Engineer: The target is a polymerase nucleotidyl transferase domain-containing protein from Hyphomicrobiales: MVVTLAERKSRAIARLKAGFESATRSLAAYAATRGGRFVIFGSFARGDIHFDSDCDVMVDFPTNLARDARDAAETILREHGLKPDVHLAAEVSESLMLRVRRDGVVLP

The starting minibinder is: SQDRAIALNIFRQFTGQSEEAFRAFLAGVARGSRSIEDVVERLPENPRWLFRRFVEAALRASQ

Structure prediction before any mutation:
């Protein structure tokens, strides 16, 4: 059986979507356990996923927990085959916050 | 289940409705008397695909 180029692209995107679903579960569990929030935004939140899309996550945790939460989010995303683009809420610009407000899905 | 909790949080975040309303919605979908689309159409475009995915996953886990 010969797999076409279109089928290979479709399978790659399906793998990214499945990985994102799994990462979402892990992010939600982490946030629930540690008392903070992750906000997924951008193309993954919209479902508009391309093979080289970054997975955008804002980390909204208490100051003393935020760096560990960022590191955990990056690890979780990479473990599921995603390219992390992780932002601490305290460092988010106004323009980035507008994107978060537009697209953001809060976790847990 | 965790899938149900994720879907509930999206539902509350974007509709402002109660957990009780979400439970009634899920029960209706499971019985076939409601459609997932009854809620998806009222959501902003962006969270629709995640909401659908986690509702579907939650229903599969309960089957």
């Amino acid at each position: 059986m010969v797999v076409t180029l279109a089928e290979r692209k479709s399978r790659a995107i399906a793998r990214l979507k499945a990985g994102f679903e799994s990462a979402t579960r892990s992010l939600a569990a982490y946030a629930a356990t540690r008392g903070g929030r992750f906000v997924i935004f951008g193309s993954f939140a919209r479902g508009d996923i391309h093979f080289d899309s970054d997975c955008d996550v804002m980390v909204d945790f208490p100051t003393n927990l935020a760096r560990d939460a960022r590191d955990a989010a990056e690890t979780i995303l990479r473990e599921h085959g995603l390219k992390p683009d992780v932002h601490l809420a305290a460092e988010v610009s106004e323009s980035l916050m507008l994107r978060v407000r537009r697209d953001g899905v809060v976790l847990p | 289940s965790q899938d149900r909790a994720i879907a509930l949080n999206i539902f509350r975040q974007f509709t402002g409705q109660s957990e009780e309303a979400f439970r009634a919605f899920l029960a209706g979908v499971a019985r076939g008397s409601r459609s997932i689309e009854d809620v998806v159409e009222r959501l902003p475009e962006n969270p629709r695909w995640l909401f659908r995915r986690f509702v579907e996953a939650a229903l599969r886990a309960s089957q």

Analyst: Every structure and binding effect discussed here is computed rather than measured.

Engineer: In the binder, Leu50 rests on target Phe20 and Val105, and Phe54 on target Glu21, Thr24 and Arg25. True or false: leucine 50 to isoleucine with phenylalanine 54 to tyrosine strengthens binding.

Analyst: False; predicted binding gets much weaker, and the binder has no reliable placement. Isoleucine branches nearer the backbone and tyrosine adds a hydroxyl, so either might disturb a close fit. The starting design remains the parent.

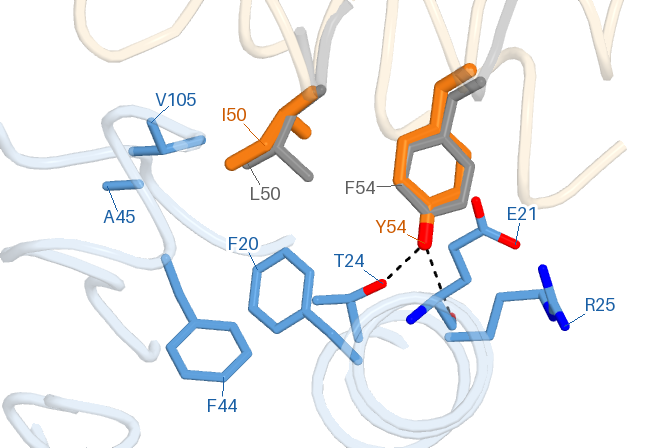
Leucine 50 to isoleucine and phenylalanine 54 to tyrosine near target Phe20, Thr24 and Val105, with old side chains gray, new ones orange and target residues blue. Each close-up shows one of several predicted models, with close polar atoms joined by dashes; a bond that most other predictions lack is treated as absent in the text.

Engineer: Binder Ile6 lies against target Arg25 and Ala28. Is isoleucine 6 to glutamine, with phenylalanine 54 to histidine, a gain-of-affinity pair?

Analyst: No, it sharply reduces predicted affinity and leaves the docking uncertain. Two hydrophobic side chains beside target Arg25 turn polar at once, which may cost too much packing, though neither can be singled out.

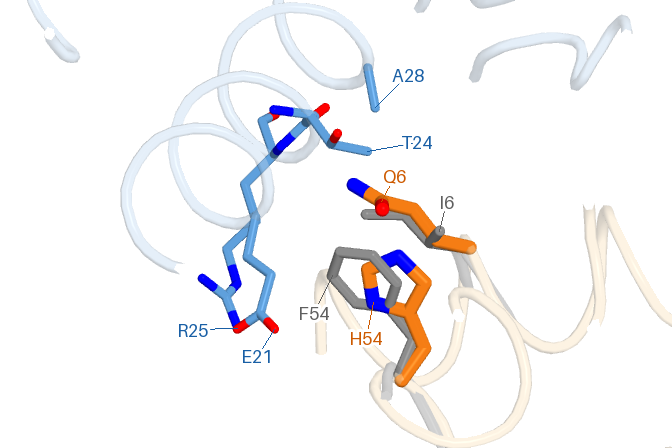
Isoleucine 6 to glutamine and phenylalanine 54 to histidine near target Thr24, Arg25 and Ala28.

Engineer: Binder Asp3 forms a salt bridge with target Arg25, while binder Gln13 hydrogen-bonds to the backbone of target Gly104 and Val106. How would you describe the impact of aspartate 3 to glutamate plus glutamine 13 to methionine?

Analyst: Strongly negative, by prediction, with no dependable binding arrangement. Methionine cannot replace the amide's hydrogen bonds to that backbone. Glutamate keeps the charge, but its extra length may also matter.

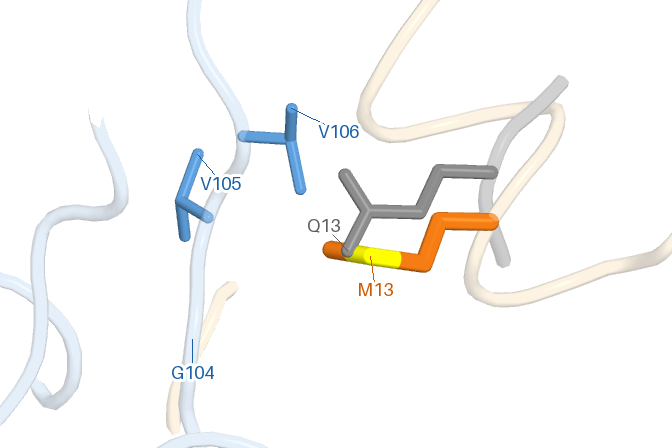
Glutamine 13 to methionine beside target Gly104, Val105 and Val106.

Engineer: Binder Phe14 only grazes target Gly104 and Val105. Does phenylalanine 14 to methionine, with leucine 50 to histidine, make it bind better?

Analyst: No, it is expected to bind far worse, and its position becomes unclear. A polar ring probably suits the greasy patch at target Phe20 and Val105 poorly, although losing Phe14 could contribute.

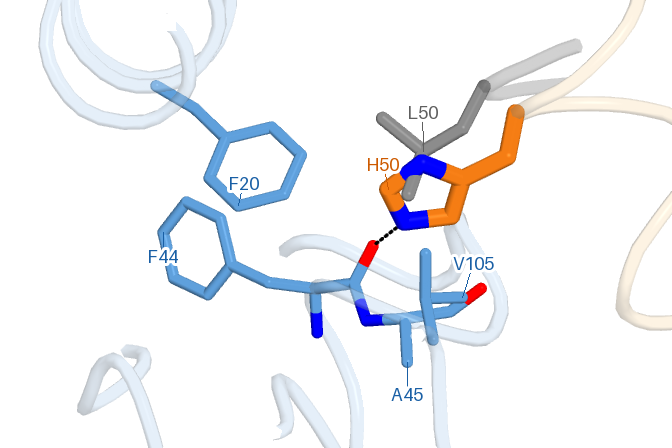
Leucine 50 to histidine near target Phe20 and Val105.

Engineer: Take phenylalanine 14 to methionine with phenylalanine 54 to proline, replacing the ring against target Thr24 and Arg25. Is that variant stronger or weaker than the parent?

Analyst: Much weaker in the prediction, without a trustworthy complex. Position 54 lies within a binder helix, where proline removes a backbone hydrogen bond and may introduce a kink.

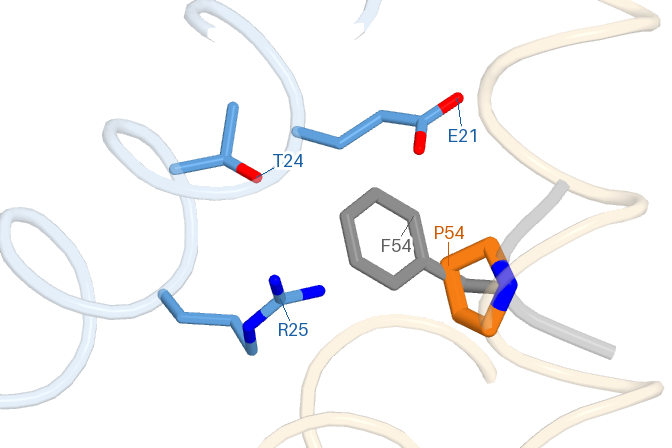
Phenylalanine 54 to proline beside target Glu21, Thr24 and Arg25.

Engineer: Binder Asn9 hydrogen-bonds to the backbone of target Pro108, along the same stretch that binder Gln13 holds. True or false: asparagine 9 to isoleucine with glutamine 13 to tyrosine strengthens binding.

Analyst: False; computed binding falls steeply, and no convincing docking emerges. Isoleucine's side chain cannot hydrogen-bond, and tyrosine is bulky and differently shaped, so the target's exposed backbone probably loses its partners.

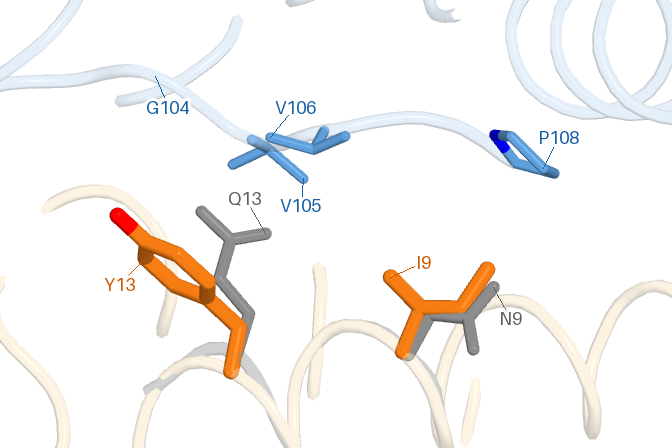
Asparagine 9 to isoleucine and glutamine 13 to tyrosine along target Gly104, Val106 and Pro108.

Engineer: Binder Arg53 packs against target Glu21 and forms a salt bridge with it. Does arginine 53 to lysine, with phenylalanine 14 to glutamine at the interface's edge, gain affinity?

Analyst: No, predicted affinity drops greatly. Lys53 keeps the salt bridge, but Gln14 makes no lasting target contact, and neighboring Gln13 loses its bond to target Gly104. Phe14 may support that region more than its light contact suggests.

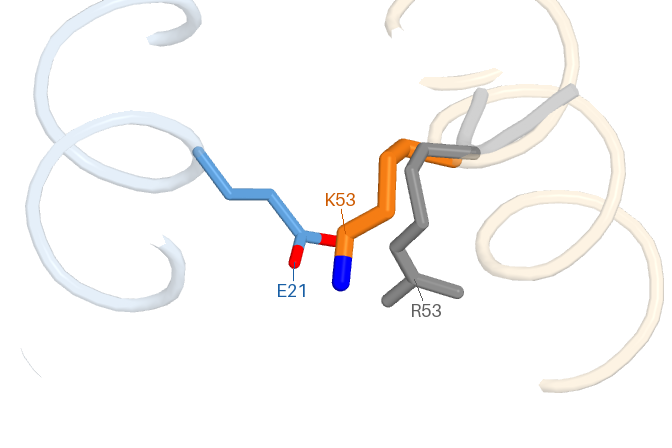
Arginine 53 to lysine beside target Glu21.

Engineer: Binder Trp49 sits against target Lys17, Phe20, Gly47 and Ile49, and hydrogen-bonds to the backbone of target Phe44 and Ala45. Binder Leu59 has no consistent target contact. What is the impact of tryptophan 49 to tyrosine plus leucine 59 to valine?

Analyst: Positive, according to the prediction, so this becomes the parent. Tyr49 gives up the backbone bonds and Ile49 contact, keeps the other packing and hydrogen-bonds to target Glu21. Binder Leu50 also reaches target Thr24. The smaller ring may let the helix seat better; Val59 stays off the interface, but an indirect effect is possible.

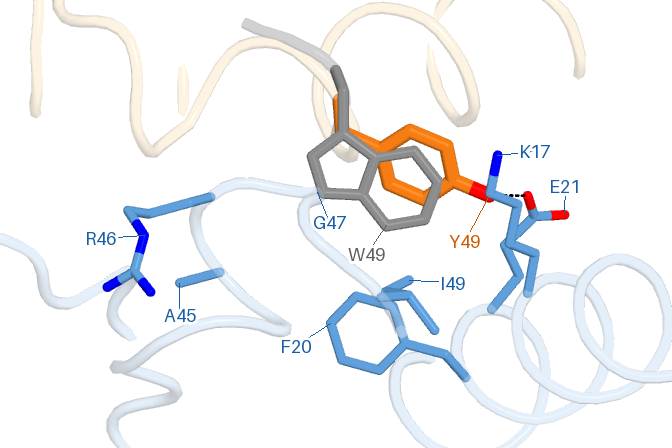
Tryptophan 49 to tyrosine near target Lys17, Phe20, Glu21 and Gly47.

Engineer: Binder Leu50 now covers target Phe20, Thr24 and Val105, and binder Ala57 just brushes target Arg25. Does leucine 50 to valine with alanine 57 to threonine bind better?

Analyst: No, modelled binding is far worse, and neither new residue holds a target contact. Valine may be too short for the patch, and both replacements branch near the backbone, which helices tend to disfavor.

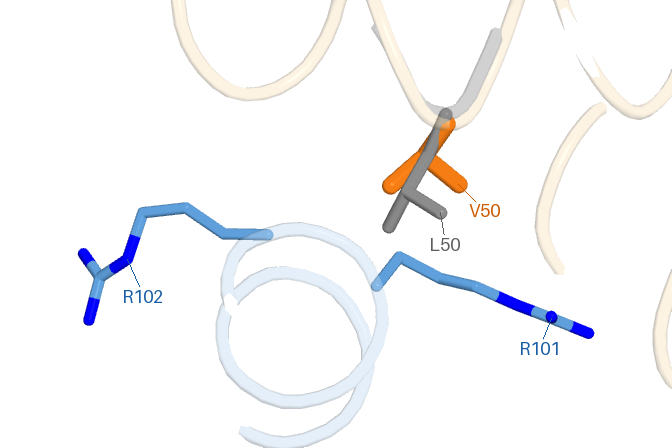
Leucine 50 to valine, with target Arg101 and Arg102.

Engineer: Glutamine 13 to valine replaces the binder amide facing target Gly104 and Val106, and tyrosine 49 to glutamate replaces the ring on target Lys17 and Phe20. Stronger or weaker?

Analyst: Far weaker, as computed, with no settled position on the target. Valine cannot make the side-chain hydrogen bonds, while glutamate loses aromatic packing and may be repelled by target Glu21.

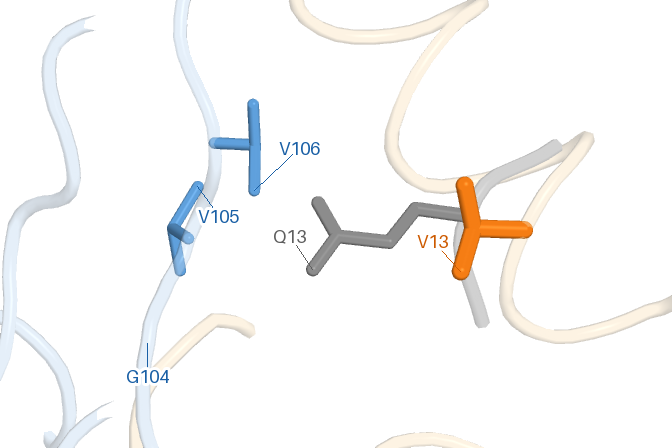
Glutamine 13 to valine beside target Gly104, Val105 and Val106.

Engineer: Asn46, in a binder loop, hydrogen-bonds to target Asp103, and binder Arg53 still pairs with target Glu21. True or false: asparagine 46 to glycine with arginine 53 to lysine strengthens binding.

Analyst: True, predicted binding improves, and both swaps join the parent. Gly46 only skims target Ala45, Arg46, Asp103 and Val105, while Lys53 packs on target Glu21 without a salt bridge. Those contacts don't explain the gain, though glycine may let the loop bend more comfortably.

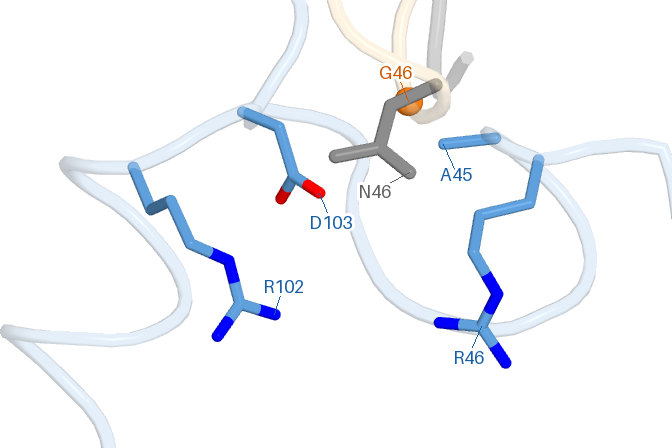
Asparagine 46 to glycine near target Ala45, Arg46 and Asp103.

Engineer: Binder Pro47 lightly touches target Asp103 and Val105, and binder Phe54 still leans on the target helix. Is proline 47 to lysine with phenylalanine 54 to alanine a gain-of-affinity pair?

Analyst: No, expected affinity is much lower, and the placement is unreliable. Alanine probably leaves a gap over target Thr24 and Arg25, and losing proline may loosen the start of the binder helix.

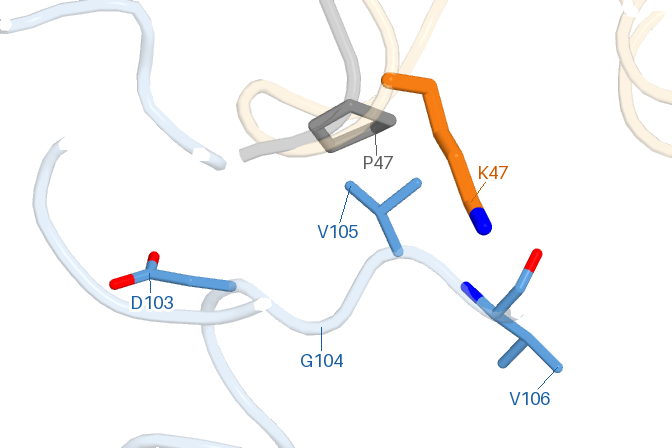
Proline 47 to lysine near target Asp103 and Val105.

Engineer: Binder Glu45 lies against target Arg46. How does glutamate 45 to alanine fare alongside aspartate 3 to glutamate, at the salt bridge to target Arg25?

Analyst: Very badly, in the prediction. Glu3 keeps the bridge, while Ala45 makes only faint contact with target Ala45 and Arg46. Removing an acid beside that arginine may hurt, but Glu3 also appeared in an earlier weakened variant, so the cause stays open.

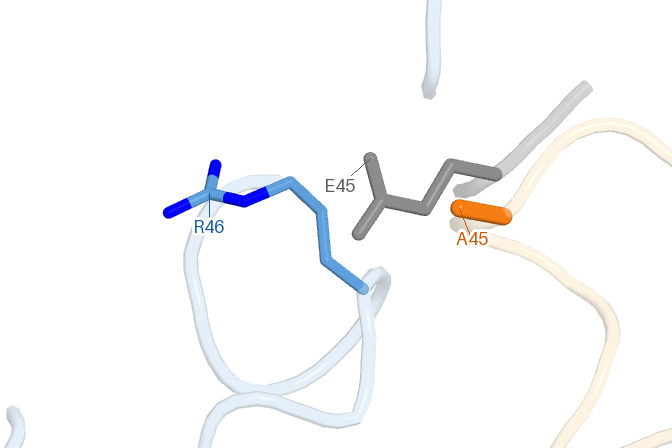
Glutamate 45 to alanine beside target Arg46.

Engineer: Both binder Glu45 and Gly46 sit by target Arg46. Does glutamate 45 to arginine with glycine 46 to leucine bind better?

Analyst: No, it is predicted to bind worse. Arg45 packs on target Arg102 instead, and Leu46 finds no stable partner. Target Val105 gains binder Phe14 and Pro47 but loses Leu50, and binder Tyr49 loses target Glu21 and Gly47. Charge repulsion or a stiffer loop may shift the binder.

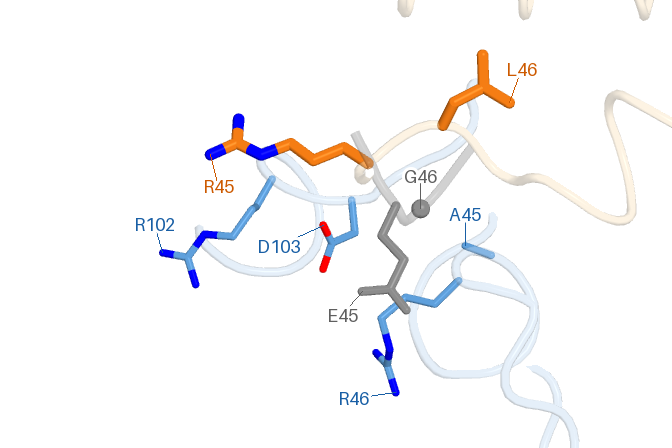
Glutamate 45 to arginine and glycine 46 to leucine near target Arg46, Arg102 and Asp103.

Engineer: Aspartate 3 to tryptophan replaces the binder's acid at target Arg25, and tyrosine 49 to glutamine replaces its ring by target Lys17 and Phe20. Stronger or weaker than the parent?

Analyst: Much weaker by prediction, with no credible docking. Losing a salt bridge and an aromatic surface together probably undermines both contacting helices.

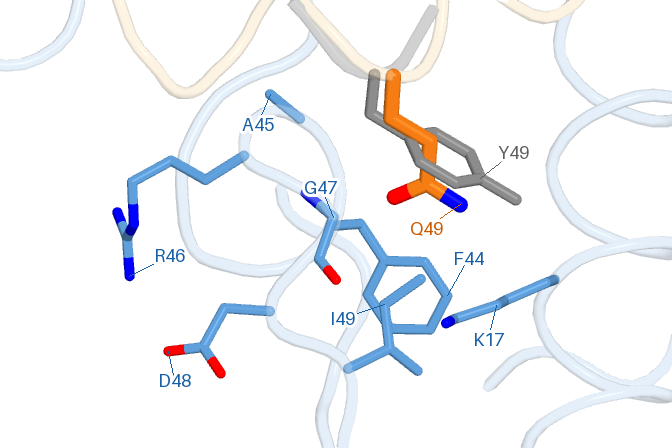
Tyrosine 49 to glutamine near target Lys17, Phe44 and Gly47.

Engineer: Binder Asn9 bonds to the backbone of target Pro108, and binder Phe54 covers target Glu21, Thr24 and Arg25. True or false: asparagine 9 to serine with phenylalanine 54 to histidine strengthens binding.

Analyst: True, computed binding improves, and both are kept. Ser9 bonds to the backbone of target Val106 and Pro108, while His54 bonds to target Thr24 and packs on Arg25. Binder Gln2 trades its bond to target Arg25 for packing on Ala28 and Ala29, and binder Gln13 and Glu45 lose some packing. The new hydrogen bonds may outweigh those losses. His54's earlier poor showing might therefore reflect its partner, Gln6, or the different parent.

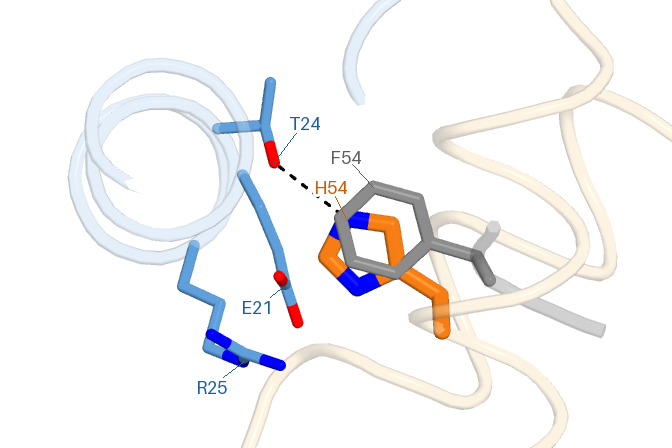
Phenylalanine 54 to histidine beside target Glu21, Thr24 and Arg25.

Engineer: Which design is best overall?

Analyst: That last variant, predicted to bind far better than the start. It carries Ser9, Gly46, Tyr49, Lys53, His54 and Val59: SQDRAIALSIFRQFTGQSEEAFRAFLAGVARGSRSIEDVVERLPEGPRYLFRKHVEAAVRASQ

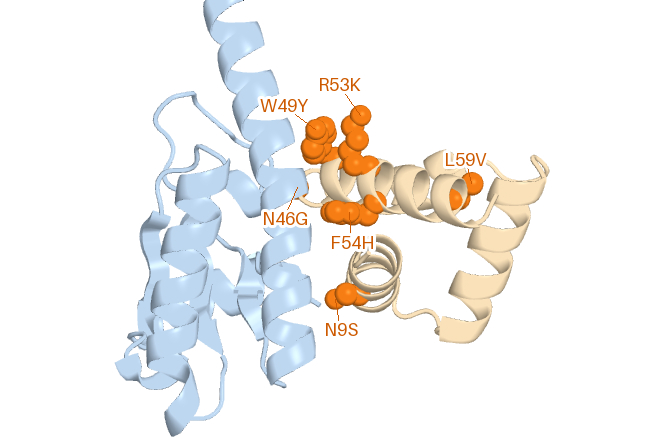
The final complex, with the target pale blue, the binder pale orange and side chains that differ from the start as orange spheres.

Engineer: What does this target want from a binder?

Analyst: Swaps came in pairs, so individual roles are inferred. Along the target backbone from Gly104 to Pro108, the predictions favor hydrogen-bonding side chains, serine at binder position 9 and glutamine at 13, with binder Ile10 and Phe14 covering target Val105.

Against the target helix, they favor binder Asp3 paired with Arg25, hydrophobic Ile6 on Ala28 and Leu50 on Phe20. They also favor tyrosine at 49 against target Lys17, lysine at 53 against target Glu21, and a ring at 54, preferably histidine bonding to target Thr24. Glycine suits binder position 46, where the final loop makes a backbone hydrogen bond with target Arg46.

They disfavor variants that replace Gln13, Phe14 or Leu50, remove the ring at 49 or 54, or drop the acid at 45. Even similar-looking replacements, such as isoleucine at 50, tyrosine at 54 or glutamate at 3, appear only in variants predicted to bind much worse.